An isoleucine on one of our target's helices, surrounded by both greasy and charged neighbours, is the landmark of this binding site. The target is an anti-sigma factor antagonist from Leptospiraceae, possibly just one domain of it, and we approach it with an 88-residue minibinder. Every structure and every verdict on binding here comes from computation, with no experiment behind it.

Here is the target: MKIKVTTKNDVHIIKIEGPIKAGNEFELGQKIEEYISKGDVPKFIIDLKKVPFINSAGLGMFLNIYKHIDGLKGRMVFTNLNSDIENLMEITKLASIFEIYKTLEEALESFEY

And here is the starting binder: SGTAAEDAAETEEIGKVEYKDAASLRKAMGRMIKILKRRVKKVKKNKEMLKMFVKALEDLAEDPDASEKYLRMGLQQLIDLFNDFLKN

Predicted complex (target, then binder):
């Protein structure tokens, strides 16, 4: 799994390449936690464009991070989900909890003042 | 009848079956949900997250309008929850 982080106007864009599953989700979570520790109100875009698959372990990791960020009055949003990941979020009811945007551009616009 | 080894064996048997209709998928989901509810009561780590996922998938299994595609996905997620969090 490859993780690239770009920061734009205090928004951390986390670009992930490869599957998110039991065994590698911890590394991703630790990476995101490092950025939470660095700053003020945490703002993240999780770009899933190159993620073919997430299982429940990966979703659980994101939910735990979401709760942490929400407790700090921050925002974490998702973008570029494939149809399998969209369906997974629907059946687990995470689509009603997570903010999901179709494109990176729409996700960035959601952080406009 | 409710031991960790028995639950693991039943989960494996459920995962080996090819389910041909919504009724058989719902029945298999019900079997997995019973296993998961017993196992989740005994864990200390991730308990609330696991309860939330099990509840969501239980609601899916009870939704009369759920598609076979969603029921297949739901059954696989119940099996994955057991194997990823509850097997040991």
């Amino acid at each position: 799994m490859k993780i690239k982080v770009t920061t734009k106007n205090d928004v951390h864009i986390i670009k992930i390449e490869g599957p998110i599953k039991a065994g590698n989700e911890f590394e991703l979570g630790q990476k995101i936690e490092e950025y939470i520790s660095k700053g003020d109100v945490p703002k993240f875009i999780i770009d899933l464009k190159k993620v073919p698959f997430i299982n429940s372990a990966g979703l659980g990791m994101f939910l735990n991070i979401y709760k942490h960020i929400d407790g700090l009055k921050g925002r974490m949003v998702f973008t570029n989900l494939n149809s399998d990941i969209e369906n997974l979020m629907e059946i687990t009811k995470l689509a009603s909890i997570f903010e999901i945007y179709k494109t990176l551009e729409e996700a960035l616009e959601s952080f406009e003042y | 009848s409710g031991t960790a080894a028995e639950d693991a064996a039943e989960t494996e048997e459920i995962g080996k079956v090819e389910y041909k209709d919504a009724a058989s998928l719902r029945k298999a989901m019900g079997r997995m949900i019973k296993i998961l509810k017993r196992r989740v009561k005994k864990v200390k780590k991730n308990k609330e997250m696991l309860k939330m996922f099990v509840k969501a998938l239980e609601d899916l299994a009870e939704d009369p309008d759920a598609s076979e595609k969603y029921l297949r996905m739901g059954l696989q997620q119940l099996i994955d929850l057991f194997n990823d969090f509850l097997k040991n």

That isoleucine is the target's Ile91. It belongs to a stretch running from Asp84 to Leu94, while a second stretch, Asn55 to Asn64, completes the site. The binder lays its helices 3 and 4 across them. We compare each design with the parent sequence, meaning the best one so far.

We begin with Phe53→Tyr in the binder's helix 3, where the phenylalanine nestles against the target's Leu59, Gly60, Thr92 and Leu94. Swap in tyrosine and we end up with a far weaker predicted binder. No reliable bound arrangement emerges. The added hydroxyl probably finds neither room nor a partner in this largely nonpolar hollow.

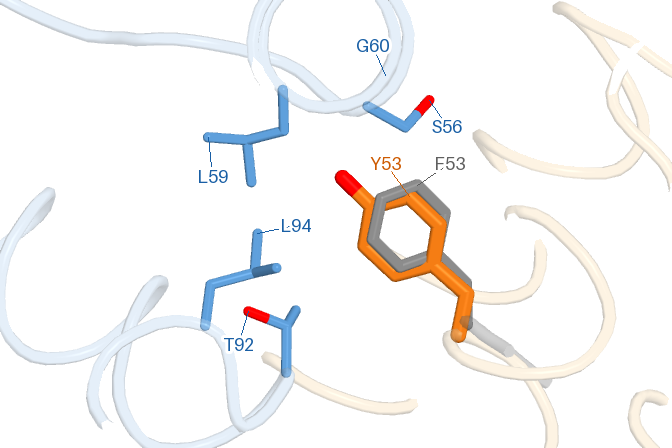
Phe53→Tyr among the target's Leu59, Gly60, Thr92 and Leu94, with the old side chain gray, the new one orange and target residues blue. Each close-up shows one of several predicted models, with close polar atoms joined by dashes; only those that persist from model to model count as bonds in the text.

Now take Leu57→Glu with Met73→Glu. The leucine, in helix 3, touches the target's Ile91, and the methionine, in helix 4, lies against its Asn87 and Leu88. Predicted binding under this pair is severely impaired, and the binder cannot be placed with confidence. Burying carboxylates against hydrocarbon is a likely cost, though we cannot divide the blame.

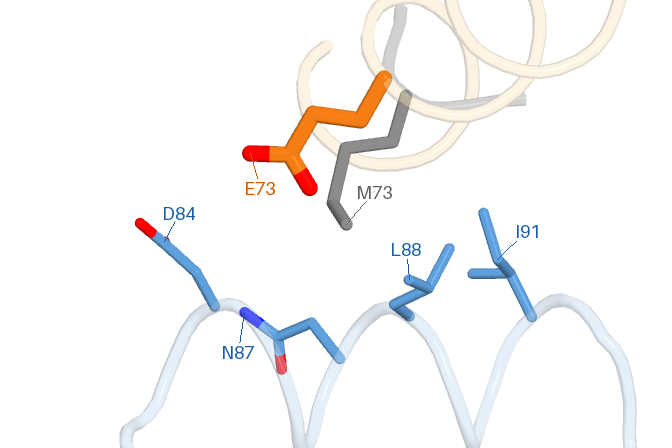
Met73→Glu, laid onto the parent's pose, near the target's Asp84, Asn87, Leu88 and Ile91.

The next design combines Phe53→Leu, in the hollow, with Leu60→Tyr, at another helix 3 leucine touching the target's Ile91. If the binder takes on both, its engagement will likely be impaired. Tyr60 still meets Ile91, but Leu53 keeps only the target's Thr92, and neighbouring contacts shift. An underfilled hollow is plausible, although the tyrosine may contribute too.

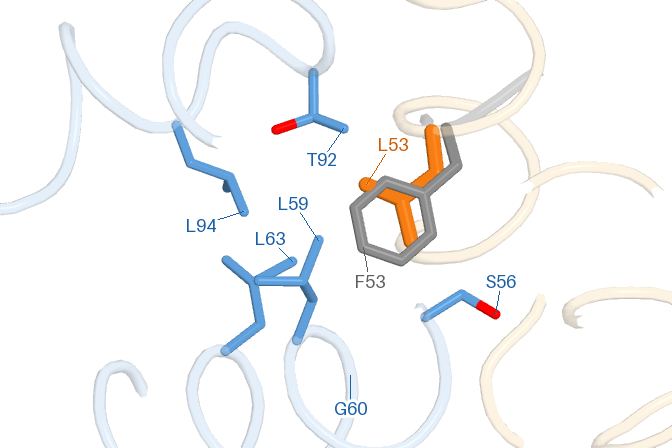
Phe53→Leu beside the target's Leu59, Gly60, Thr92 and Leu94.

Consider Asp59→Tyr. This helix 3 aspartate forms a salt bridge with Lys93, on a target loop. With the edit, the modelled interaction is badly undermined. The tyrosine rests against the lysine, and the binder's Tyr70 gains a hydrogen bond to the target's Glu90, but apparently neither makes up for the missing charge pair.

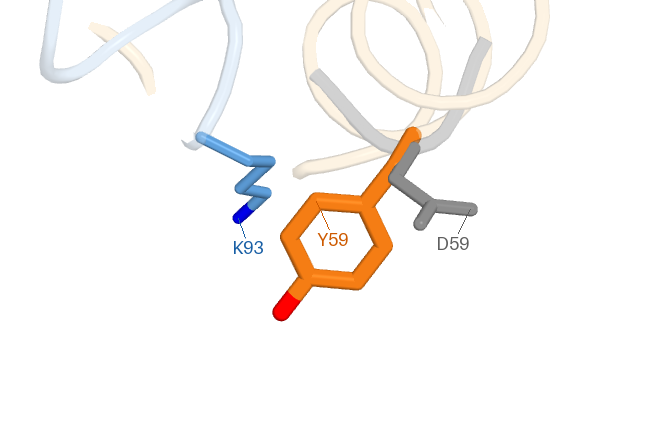
Asp59→Tyr next to the target's Lys93.

We return to the phenylalanine in the hollow with Phe53→Gln. In the prediction, this variant seems to bind less strongly than the parent sequence. Glutamine only grazes the target's Leu59 and Thr92, and the binder's Gln77 loses its hydrogen bond to the target's Ser56. A polar amide is presumably a poor stand-in for a broad nonpolar ring.

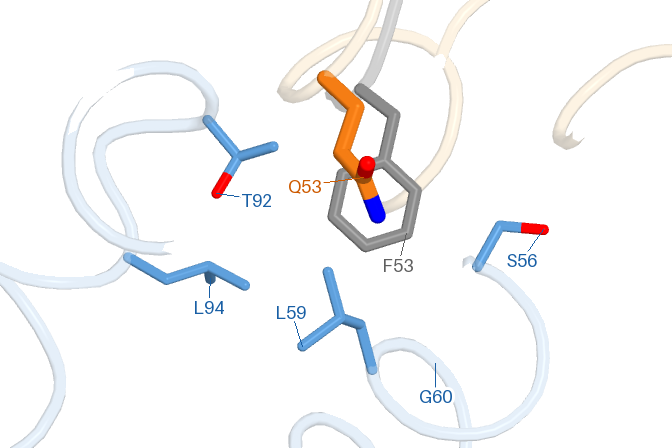
Phe53→Gln with the target's Ser56, Leu59, Thr92 and Leu94.

Phe53→Met offers the same hollow a flexible, nonpolar chain in place of the ring. The computed call is weakened binding. Methionine reaches the target's Leu59 and Thr92 but misses Gly60 and Leu94, which suggests that shape matters here as well as greasiness.

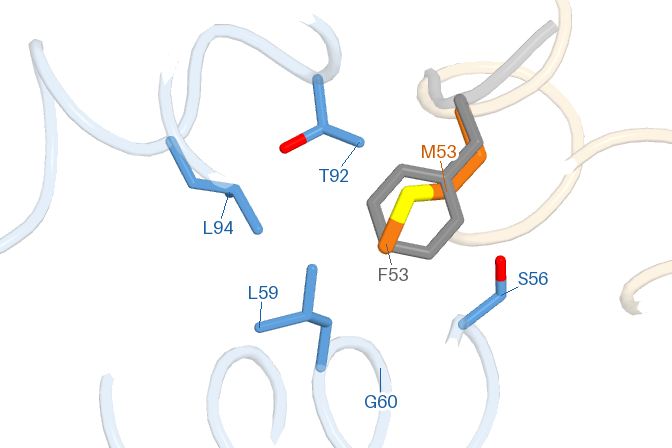
Phe53→Met against the target's Leu59, Gly60, Thr92 and Leu94.

Next comes Leu60→Gln, at a binder leucine that leans on the target's Ile91. Make that swap and the binder is predicted to be much weaker, with no trustworthy placement on the target. An isoleucine side chain has no hydrogen bonds to offer an amide, so this spot probably needs a hydrophobic partner.

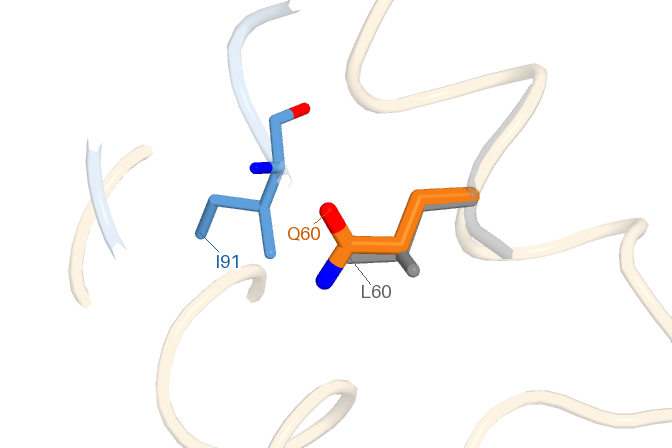
Leu60→Gln, laid onto the parent's pose, beside the target's Ile91.

Over on helix 4, we have Tyr70→Phe. The tyrosine hydrogen-bonds to the target's Asn87 and lies against both Asn87 and Ile91. Computed binding under this edit is preserved, and the parent sequence stays as it is. The ring keeps both neighbours and also meets the target's Glu90, so the hydroxyl's bond looks dispensable.

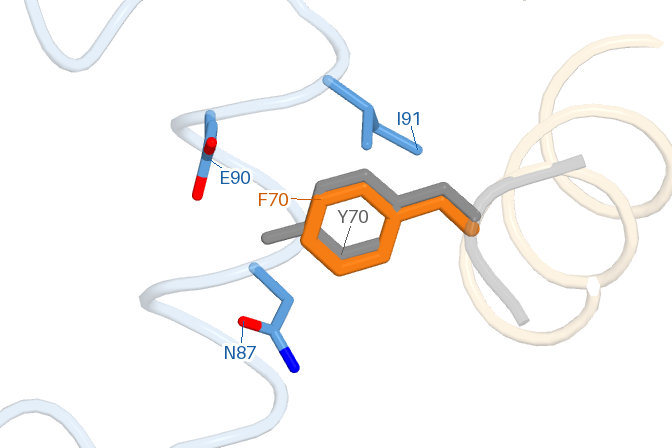
Tyr70→Phe near the target's Asn87, Glu90 and Ile91.

Now pair Phe53→Ile, in the hollow, with Met73→Leu, over the target's Asn87 and Leu88. If the binder adopts these, we expect its engagement to be greatly impaired. No dependable complex is found. Both replacements are nonpolar but branched and shorter in reach, so poor fit at either position could be responsible.

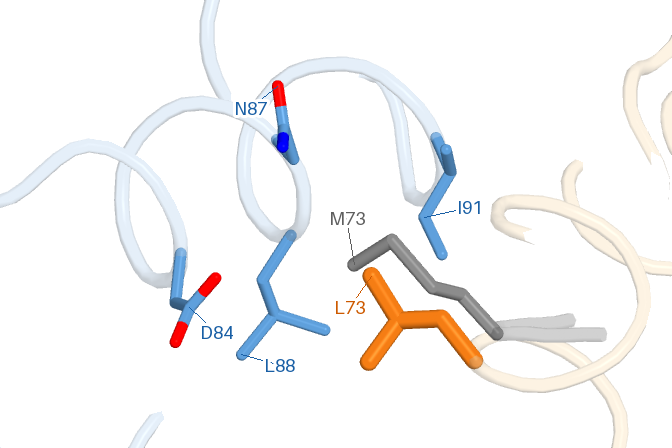
Met73→Leu by the target's Asp84, Asn87, Leu88 and Ile91.

Tyr70→Thr exchanges the ring that covers the target's Asn87 and Ile91 for a small polar side chain. As a result, the predicted interaction is undermined. Threonine only brushes Ile91. Since phenylalanine managed without the hydroxyl, the likely problem is lost reach.

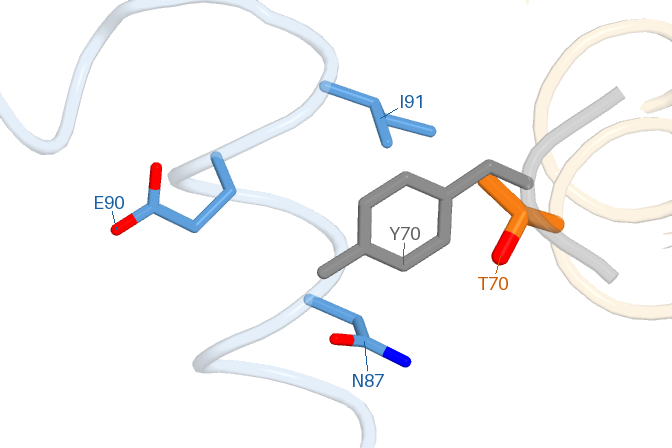
Tyr70→Thr facing the target's Asn87, Glu90 and Ile91.

Here is Met73→Glu by itself, replacing the methionine on the target's Asn87 and Leu88. This variant appears, in the model, to bind less strongly than the parent sequence. The glutamate sits close to the target's Asp84, where like charges should repel. The earlier double glutamate design fared worse still, suggesting that Leu57→Glu carried its own cost.

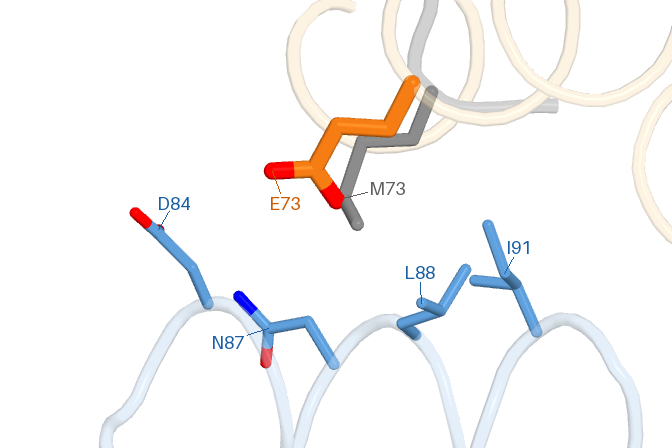
Met73→Glu with the target's Asp84, Asn87 and Leu88.

Another design joins Met49→Thr and Asp84→Gln. The binder's Met49, in helix 3, covers the target's Gly60, while the binder's own Asp84, in helix 4, touches the target's Ala22 and hydrogen-bonds to Asn55. The predicted verdict is greatly weakened binding. Thr49 finds a hydrogen bond to the target's Asn64 but leaves Gly60, and Gln84 touches Ala22 and Ala57 but lets go of Asn55. Either loss could matter.

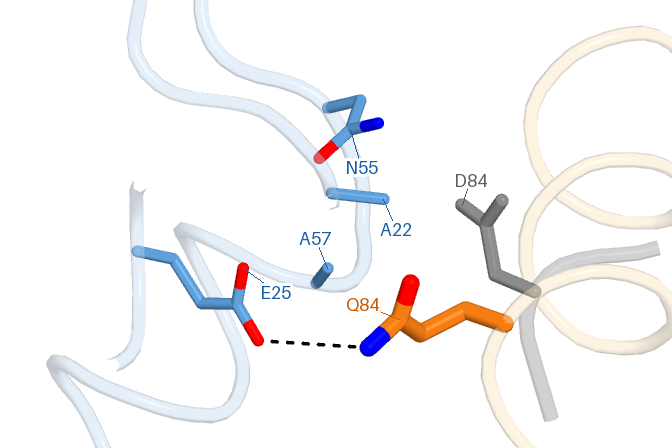
The binder's Asp84→Gln near the target's Ala22, Asn55 and Ala57.

Then we have Met49→Lys with Lys69→Ser. The methionine lies over the target's Gly60, and the lysine, in helix 4, just skims its Asn87. Put both in and the binder comes out far weaker in prediction, without a credible bound position. A charge may be unwelcome over the flat surface a glycine leaves, but the serine's share is unknown.

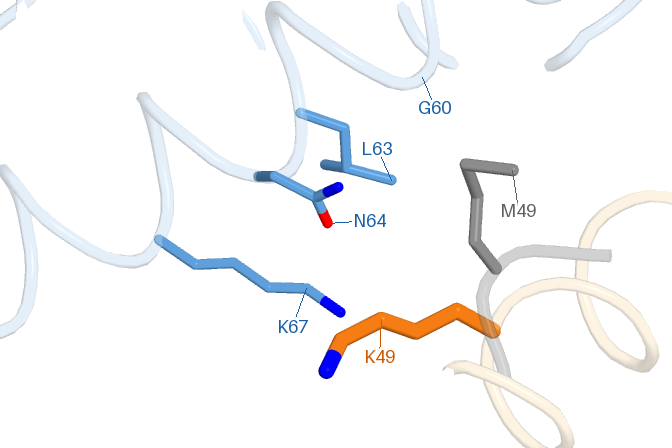
Met49→Lys, laid onto the parent's pose, near the target's Gly60, Leu63, Asn64 and Lys67.

Leu57→Met and Leu60→Ile alter both binder leucines on the target's Ile91 while keeping them nonpolar. Modelled binding under these edits is severely impaired, and no convincing complex forms. The fit around Ile91 may depend on leucine's exact shape, or isoleucine may suit the helix less well; the pair does not tell us which.

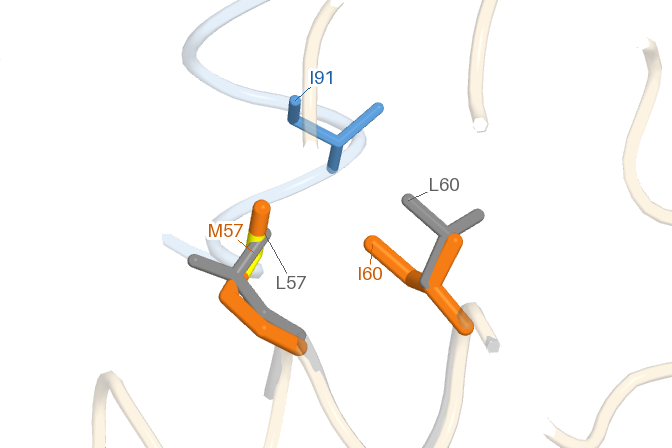
Leu57→Met and Leu60→Ile, laid onto the parent's pose, around the target's Ile91.

Now look at Glu48→Pro in helix 3 and Leu78→Tyr in helix 4. Neither original residue keeps steady contact with the target. If the binder takes on these edits, its engagement is expected to suffer greatly. Its placement becomes uncertain, and lost contacts cannot explain that. Proline may disrupt the helix, or tyrosine may crowd the binder's fold.

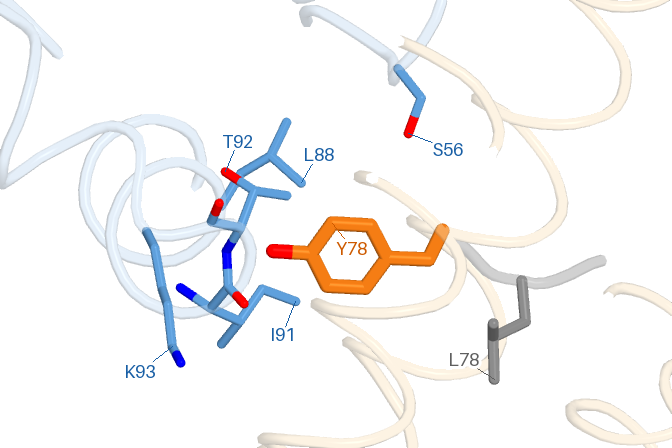
Leu78→Tyr, laid onto the parent's pose, with the target's Ser56, Leu88, Ile91 and Thr92.

Gln77→Val and Phe85→Tyr both lie in helix 4. The glutamine hydrogen-bonds to the target's Ser56 and touches Leu88, and the phenylalanine rests on its Ala57. Due to these edits, the predicted interaction is reinforced, and this becomes the parent sequence. Val77 lightly touches the target's Ser56, Leu88, Ile91 and Thr92, while Tyr85 stays on Ala57.

The binder's Asp80 and Leu81 gain hydrogen bonds to the target's Ser56 involving backbone atoms, and its Asn46 gains one to Asn64, although Phe53 slips off Gly60 and Leu57 off Ile91. Perhaps the smaller valine lets helix 4 settle against Ser56, but neither edit can claim the credit alone.

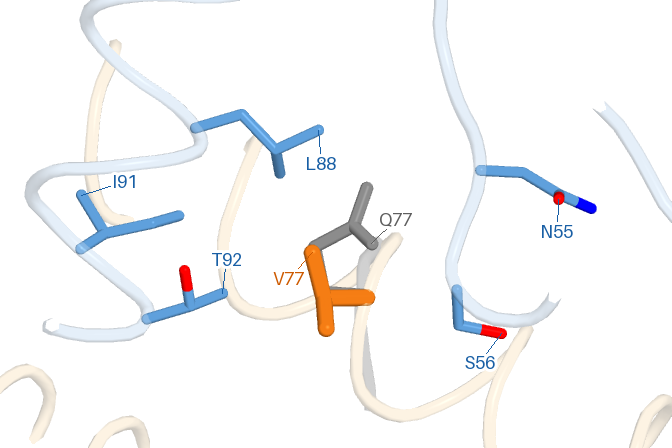
Gln77→Val among the target's Ser56, Leu88, Ile91 and Thr92.

On this new parent we try Tyr70→Lys, again replacing the ring on the target's Asn87 and Ile91. It seems from the prediction that this variant binds far more strongly, and it takes over as the parent sequence. Lysine keeps the Ile91 contact and forms a salt bridge with the target's Glu90. Its long hydrocarbon stem probably supplies the reach that threonine lacked, while its tip adds a complementary charge. The binder's Asn46 loses its bond to the target's Asn64.

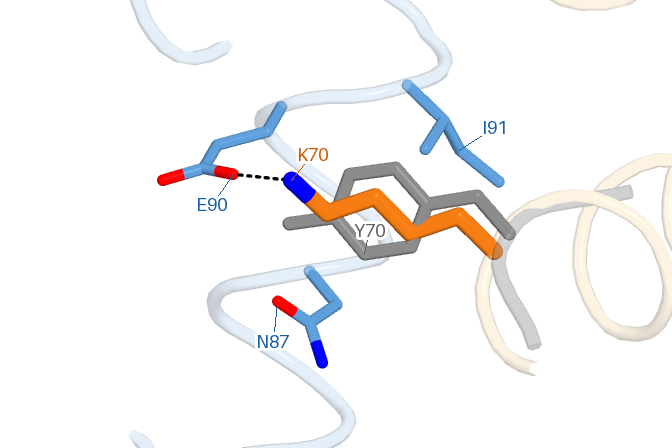
Tyr70→Lys beside the target's Asn87, Glu90 and Ile91.

Met52→Ser shortens a helix 3 side chain that touches the target's Leu63. The computed call is essentially unchanged binding, so the edit is not kept. Serine makes no lasting contact, while the binder's Asn46 regains its bond to the target's Asn64. The methionine's contact may be peripheral, or that bond may compensate.

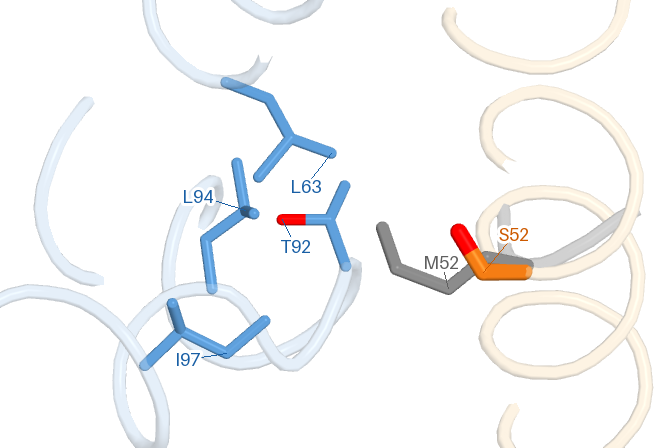
Met52→Ser near the target's Leu63, Thr92, Leu94 and Ile97.

The best design overall therefore carries Tyr70→Lys, Gln77→Val and Phe85→Tyr. It is predicted to bind far better than the starting binder, with a confidently modelled interface.

Here is its sequence: SGTAAEDAAETEEIGKVEYKDAASLRKAMGRMIKILKRRVKKVKKNKEMLKMFVKALEDLAEDPDASEKKLRMGLQVLIDLFNDYLKN

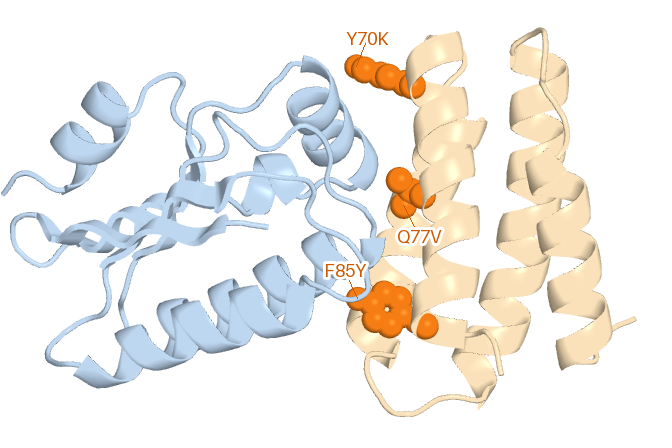
The final complex, with the target pale blue, the binder pale orange and the side chains that differ from the start as orange spheres.

So what does this target want? The predictions favor a closely fitted nonpolar centre. That means phenylalanine at binder position 53, against the target's Leu59, Thr92 and Leu94, and leucines at 57 and 60, both on Ile91 in the final model. They also favor keeping the binder's Met73 over Leu88 and, on less direct evidence, its Met49 over Gly60.

Around that centre, they favor complementary charges: the binder's Asp59 for the target's Lys93, and its Lys70 for Glu90. The final model also pairs the binder's Lys69 with the target's Asp84. At the target's Asn55, Ser56 and Ala57, the favored arrangement has hydrogen bonds from the binder's Asp80, Leu81 and Asp84, with Val77 and Tyr85 supported only as a pair. Binder position 52 looks forgiving.

The predictions argue against polar groups at binder positions 53 and 60, an acid at 73, a short side chain at 70 and giving up the charge at 59. Even nonpolar substitutions in the centre call for caution, because this target appears to care about shape as well as chemistry.